Client: What is the target, and where does the binder sit?

Consultant: It is the alpha subunit of phenylalanyl-tRNA synthetase from Flavobacteriaceae, possibly just one domain. The site is a face of beta strands with neighbouring loops. The structures and binding changes we discuss are all computed, with no laboratory measurement behind them.

Client: Here is the target: MRKDIDIPEVTDVHIAIVREWNTEYEWFDWYAYVINERKLPIEMVMVVSKGSDGQRKTATMRHAFPVVGPRDSQKVELIQAEVLEFDNQFDLSFFCEGKLYDKSFRFPKGSVTEKTIGKLPLLEAKGAMAQ

And the starting binder, 79 residues long: EYKNISVRLSEEEDEIYDEFMRRAQRIAEYEGAEELLEYFEKVNKVLEAAEESGEFNPLLIAMLKQFIELAEKKLKELQ

Predicted complex (target, then binder):
């Protein structure tokens, strides 16, 4: 079994799917966000998104963000409403305090709806936090 | 200047990035900064050849180059 090796646990950094009003088109859009609740910037941030409904797969998207500031958030990508019926996975990695962190975040199909969203840290809009 | 980069990757292209990250992470964890910088130098040469070929996704190349540049800068600041 593992000895003398610490694997850092991701804390205070979240992936969320957020329901935002689009003033230009006058409708609501769904967006993935990284939310950095840490008091330090997270750096070299990478998000990889994948979705599947058991038959079809979304395109794999890779997003690089050089920095997400302390106590701040970063919009990652638009999530089409029909994609919320997929199982969606977001793999996050980042550097903070000299350590590399990574974690997979999941949104089971059907788990993100107007009825299931609530308050999010650091954002005015409502959404769902990944588990 | 560093930029946010978003790219749609094929499964093969995504695996290229994943392999790079796995190797970089392993070197950082088990070897050290000098060895990691040497690895980055080797990868940069491969990226230059890939860029010259014109057959690879330019955003994938840009993303890898930016990651390496940021990582090298961070490593040198710690020295």
């Amino acid at each position: 079994m593992r000895k003398d090796i610490d694997i850092p646990e991701v804390t205070d950094v979240h992936i969320a799917i957020v329901r935002e009003w689009n003033t230009e088109y006058e409708w609501f859009d769904w967006y993935a966000y990284v939310i950095n609740e840490r008091k330090l910037p997270i750096e070299m941030v990478m998000v990889v998104s994948k979705g599947s409904d058991g038959q079809r797969k979304t395109a794999t998207m890779r997003h690089a963000f050089p920095v997400v500031g302390p106590r701040d958030s970063q919009k990652v990508e638009l999530i089409q409403a029909e994609v919320l019926e997929f199982d969606n996975q977001f793999d996050l990695s980042f550097f903070c305090e000299g350590k590399l962190y990574d974690k997979s975040f999941r949104f089971p199909k059907g788990s993100v709806t107007e009825k299931t969203i609530g308050k999010l840290p650091l954002l005015e809009a409502k959404g769902a936090m990944a588990q | 200047e560093y930029k946010n980069i978003s790219v749609r990757l094929s499964e093969e292209e995504d695996e290229i990035y994943d392999e790079f990250m796995r190797r970089a992470q392993r070197i950082a964890e088990y070897e050290g900064a000098e060895e990691l910088l040497e690895y980055f130098e080797k990868v940069n040469k491969v990226l230059e050849a890939a860029e010259e070929s014109g057959e690879f996704n330019p955003l994938l190349i840009a993303m890898l180059k930016q990651f390496i540049e940021l990582a090298e800068k961070k490593l040198k600041e710690l020295q």

How do they meet?

Consultant: The binder's short strand pairs with the target's backbone at Arg62 and Ala64, while its first and third helices cover the target's Met44, Met46 and Arg62. Each candidate is compared with the template, meaning the best design so far.

Client: Is the binder's Asn4 to Arg a gain, a loss or neutral?

Consultant: A predicted loss. Asn4, in the loop before the strand, rests against the target's Phe65. Arginine keeps that contact and adds a hydrogen bond to the target's Gln74, so the contacts alone don't explain the decline.

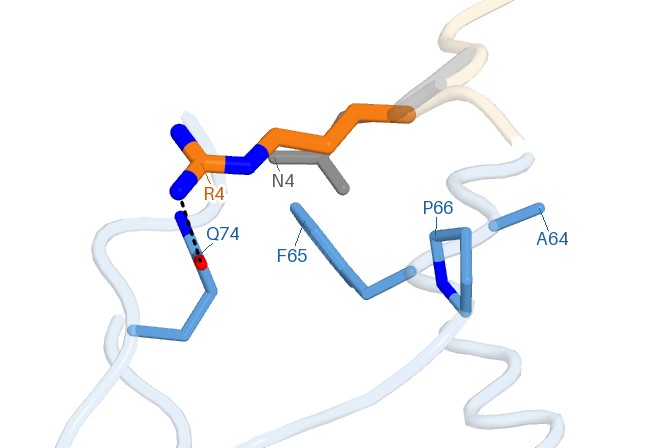
Asn4 to Arg near the target's Phe65 and Gln74, with the old side chain gray, the new one orange and target residues blue. Here and below, any dashes link polar atoms that lie close in one sampled model; the text counts only contacts that most of the models share.

Client: I need something at least as good as the template. Does Met63 to Tyr qualify?

Consultant: No, it is predicted to fall short. From the third helix, Met63 lies against the target's Met46, Arg62 and Ala64. Tyrosine also reaches His63, but the binder's Gln25 loses the target's Leu100. A rigid ring may fit less comfortably than flexible methionine.

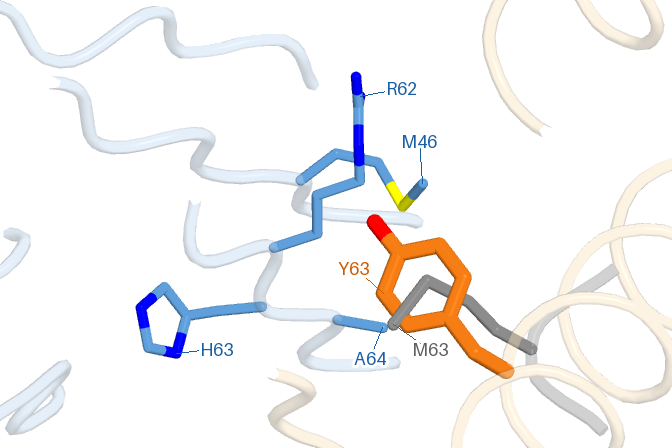
Met63 to Tyr among the target's Met46, Arg62, His63 and Ala64.

Client: Can I order Leu70 to Val without losing binding?

Consultant: No, expect a large drop. Leu70, on the third helix, spans the target's Met44 and Pro66, whereas valine reaches only Met44. The binder's Leu9 also loses its backbone hydrogen bond to the target's Thr60. Leucine's extra length probably matters.

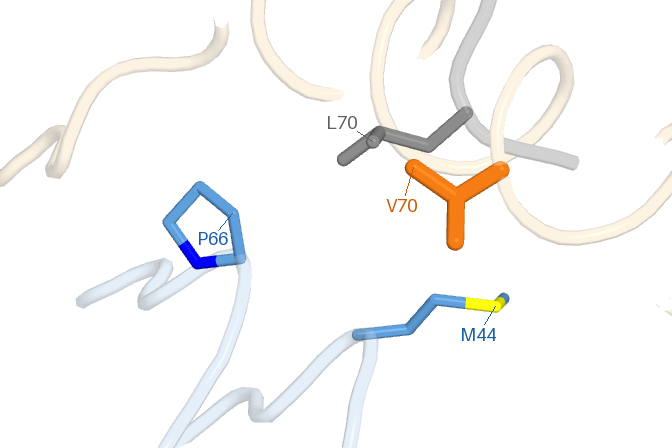
Leu70 to Val beside the target's Met44 and Pro66.

Client: If I drop Asn4 to Arg with Val43 to Ser from the panel, would I miss a better binder?

Consultant: No, predicted binding declines. Arg4 again meets the target's Phe65 and Gln74. Position 43, on the second helix, has no lasting target contact as valine or serine, and nothing suggests it rescues the arginine.

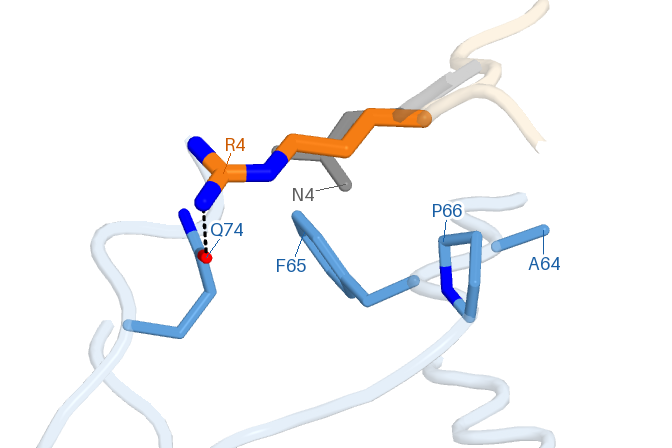
Asn4 to Arg near the target's Phe65, Pro66 and Gln74.

Client: Does Leu9 to Met with Met63 to Lys improve the fit?

Consultant: No, modelled binding is far worse. Both original residues touch the target's Arg62, but this candidate cannot be placed reliably, so its contacts are unknown. Lysine's charge may be unwelcome beside the target's Met46 and Arg62, though the pair doesn't isolate that.

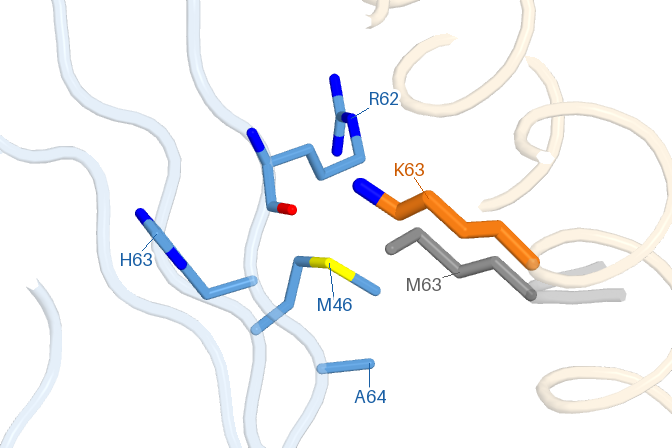
Met63 to Lys, laid onto the earlier design's pose, with the target's Met46, Arg62, His63 and Ala64.

Client: How would you label Asn4 to Ser with Lys74 to Val?

Consultant: A large predicted loss. Serine still touches the target's Phe65. On the third helix, valine trades Lys74's salt bridge with the target's Glu43 for contact with Phe95. That may be a poor exchange, but either mutation could be responsible.

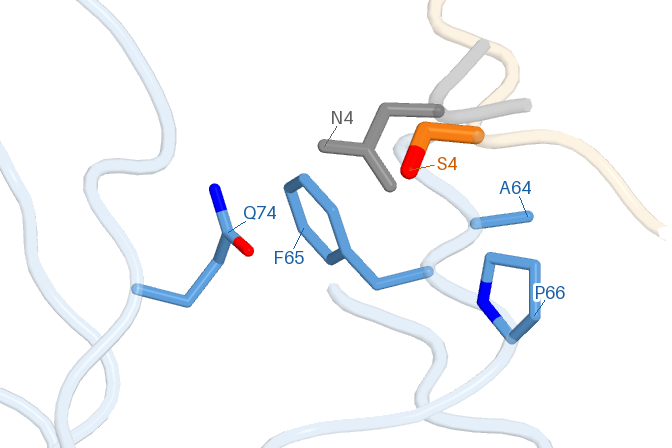
Asn4 to Ser near the target's Ala64, Phe65 and Pro66.

Client: Does Asn4 to Ile with Asp18 to Tyr match the template or better?

Consultant: No, it falls far short in the predictions. Isoleucine retains the target's Phe65. Asp18, on the first helix, forms a salt bridge with the target's Arg62, which tyrosine only grazes. Losing that charge pairing is a plausible cause, though not a separately tested one.

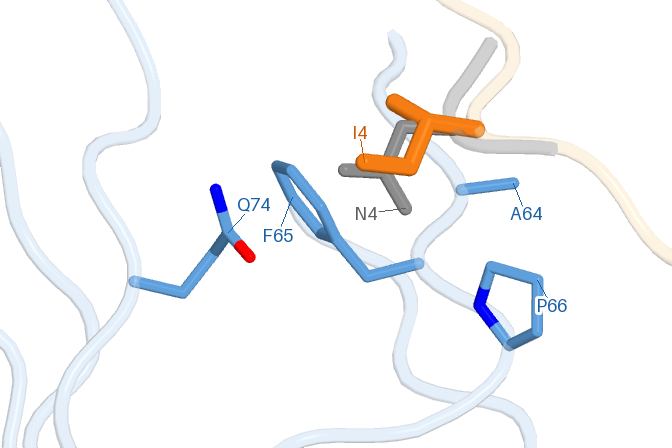
Asn4 to Ile near the target's Ala64, Phe65 and Pro66.

Client: Is Ala71 to Gly with Leu75 to Ile safe to order?

Consultant: Yes, predicted binding improves greatly, and this becomes the template. Both lie on the third helix. Before and after, position 71 just brushes the target's Met44, and position 75 has no persistent partner. Elsewhere, the binder's Asp14, Tyr17 and Met21 gain packing against the target's Arg62, Val48 and Met46, respectively, while contacts with its Thr60 and Met61 go. The helices may settle differently, but neither mutation can be credited alone.

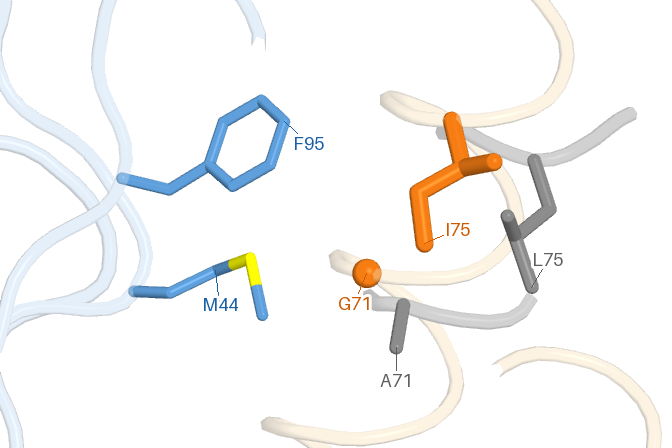
Ala71 to Gly and Leu75 to Ile with the target's Met44 and Phe95.

Client: Would skipping Leu9 to Met on that template cost me a better binder?

Consultant: No, binding is expected to weaken. Leu9, just past the strand, leans on the target's Arg62. Methionine keeps that and restores the backbone bond to Thr60, but the packing just gained by the binder's Asp14, Tyr17 and Met21 disappears. That packing seems the more valuable.

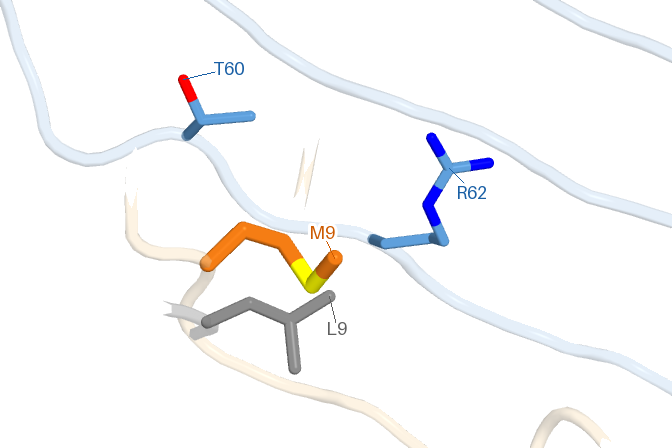
Leu9 to Met beside the target's Thr60 and Arg62.

Client: Does Lys74 to Ile with Ile75 to Tyr make the surfaces more complementary?

Consultant: No, computed binding is about unchanged, so the template stays. Ile74 gives up the salt bridge to the target's Glu43, still touches Glu43 and Phe95, and adds Met44. Tyr75 also reaches Phe95. Added nonpolar contact may offset the lost charge pair.

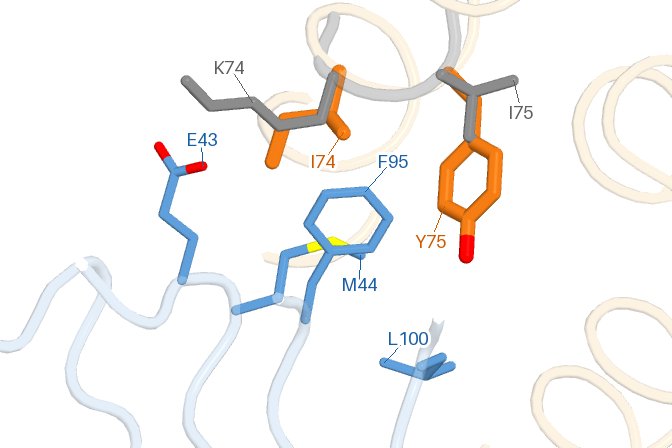
Lys74 to Ile and Ile75 to Tyr with the target's Glu43, Met44, Phe95 and Leu100.

Client: Gain, loss or neutral for Val7 to Ile with Tyr17 to Phe?

Consultant: A large loss, as modelled. In the strand, Ile7 preserves the backbone bond to the target's Arg62. On the first helix, Phe17 keeps the target's Met46 and Arg62 but loses Val48. Tyrosine's hydroxyl may supply useful reach, although isoleucine's added bulk could also contribute.

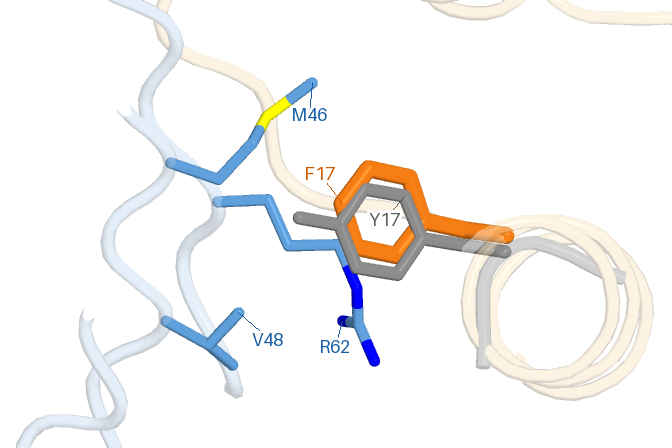
Tyr17 to Phe among the target's Met46, Val48 and Arg62.

Client: Does Glu29 to Lys meet the standard the template sets?

Consultant: Yes, it is predicted to surpass it, and it is carried forward as the new template. Neither side chain at this first-helix position holds a target contact, but the binder's nearby Gln25 gains a hydrogen bond to the backbone of the target's Tyr101. The charge reversal presumably acts indirectly, perhaps by suiting an acidic target surface.

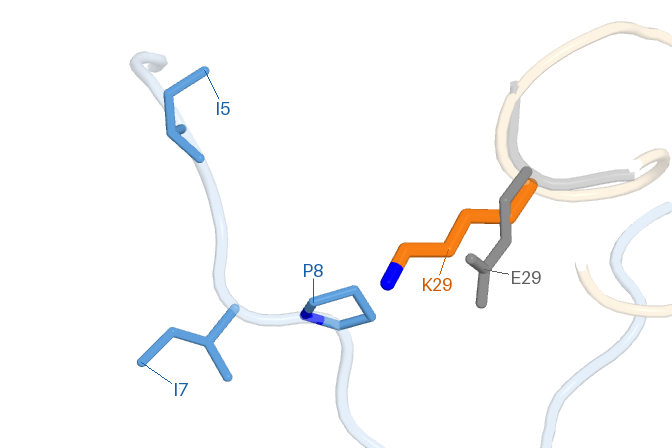
Glu29 to Lys with the target's Ile5, Ile7 and Pro8.

Client: Can I order Asp14 to Asn and expect binding to hold?

Consultant: No, predicted binding drops sharply. Asp14, on the first helix, lies against the target's Arg62 and forms a salt bridge with it. Asparagine is similar in size but offers only a hydrogen bond, which suggests the negative charge is what counts.

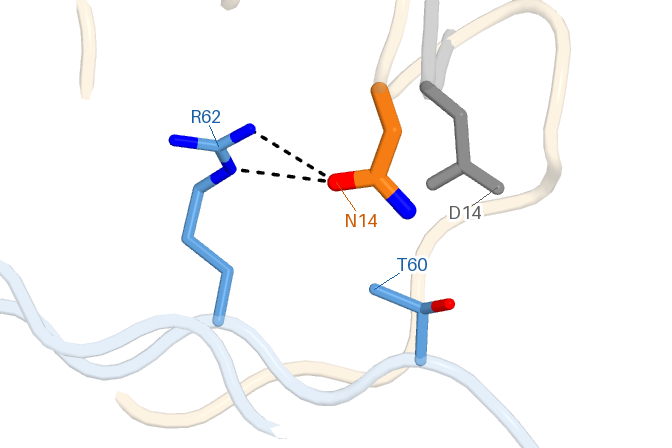
Asp14 to Asn beside the target's Thr60 and Arg62.

Client: Suppose I leave out Gln66 to Asp with Phe67 to Leu. Am I missing an improvement?

Consultant: No, modelled binding declines steeply. On the third helix, Gln66 skims the target's Ala64 and Pro66, and aspartate loses even that. Phe67 covers the target's Met44, Met46 and Leu100, while leucine misses Leu100. The binder's Met21 also leaves the target's Met46. The ring may hold this nonpolar cluster together, but the two effects aren't separated.

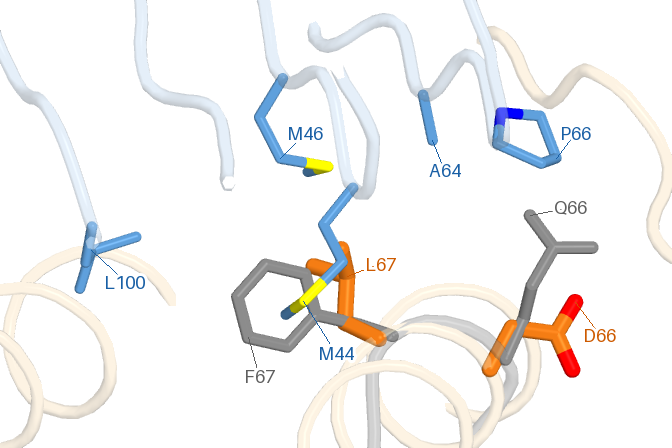
Phe67 to Leu and Gln66 to Asp with the target's Met44, Met46, Ala64, Pro66 and Leu100.

Client: Does Leu78 to Tyr improve complementarity?

Consultant: No, predicted binding is much the same, and the template stands. At the third helix's end, Leu78 touches the target's Phe95 and Gly98. Tyrosine keeps both and adds Glu97, so this edge seems to tolerate bulk without rewarding it.

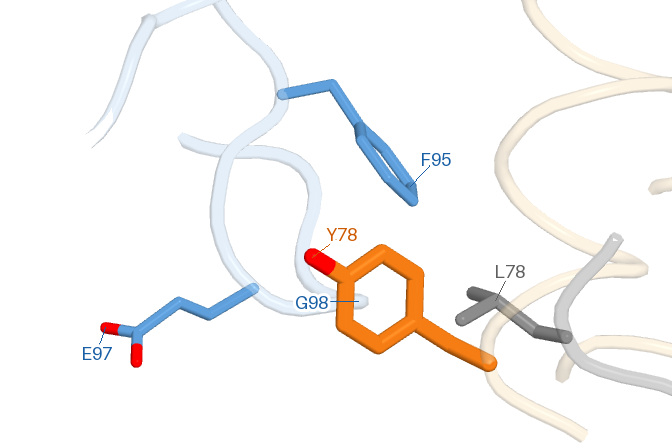
Leu78 to Tyr beside the target's Phe95, Glu97 and Gly98.

Client: What label goes on Met21 to Asn with Leu78 to Pro?

Consultant: A large predicted loss. Asn21, on the first helix, gives up the target's Met46 and scarcely reaches Ser93. Pro78 loses the target's Phe95 and Gly98 and may disturb the helix. Both remove nonpolar packing, so either could be the cause.

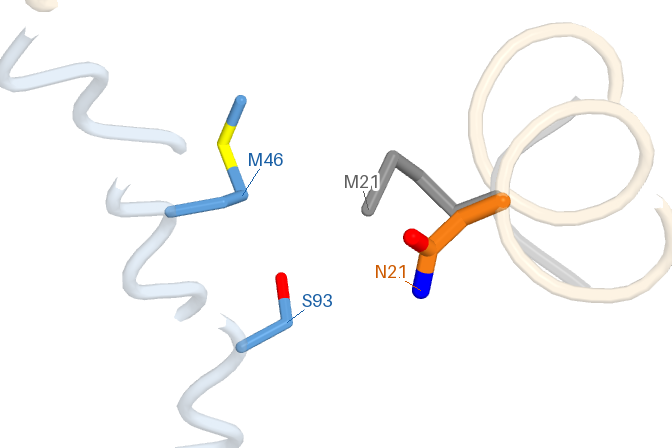
Met21 to Asn near the target's Met46 and Ser93.

Client: Which design comes out best overall?

Consultant: The one carrying Glu29 to Lys, Ala71 to Gly and Leu75 to Ile. It has a confidently modelled interface and is predicted to bind far better than the start.

Its sequence is: EYKNISVRLSEEEDEIYDEFMRRAQRIAKYEGAEELLEYFEKVNKVLEAAEESGEFNPLLIAMLKQFIELGEKKIKELQ

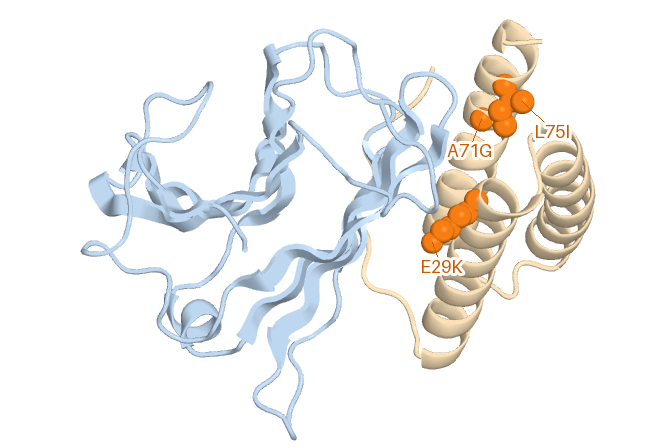
The whole final complex, with the target pale blue, the binder pale orange and side chains that differ from the start as orange spheres.

Client: So what does this target want from a binder?

Consultant: The predictions favor a strand paired through binder positions 5 and 7, with acidic side chains facing the target's Arg62: Asp14 most clearly, and probably Asp18. They favor covering the target's Met44, Met46, Val48, Pro66 and Leu100 with the binder's Tyr17, Met21, Met63, Phe67 and Leu70, while its Gln25 supplies hydrogen bonds. Gly71 with Ile75, and Lys29, appear to help largely indirectly.

They disfavor neutralizing those acids, shortening the packing residues, a tyrosine at 63 and a methionine at 9. No candidate replacing Asn4 helps. Near the target's Phe95 there is more latitude, with Tyr78 or the Ile74 and Tyr75 pair tolerated, but an extra contact alone is no reason to expect tighter binding.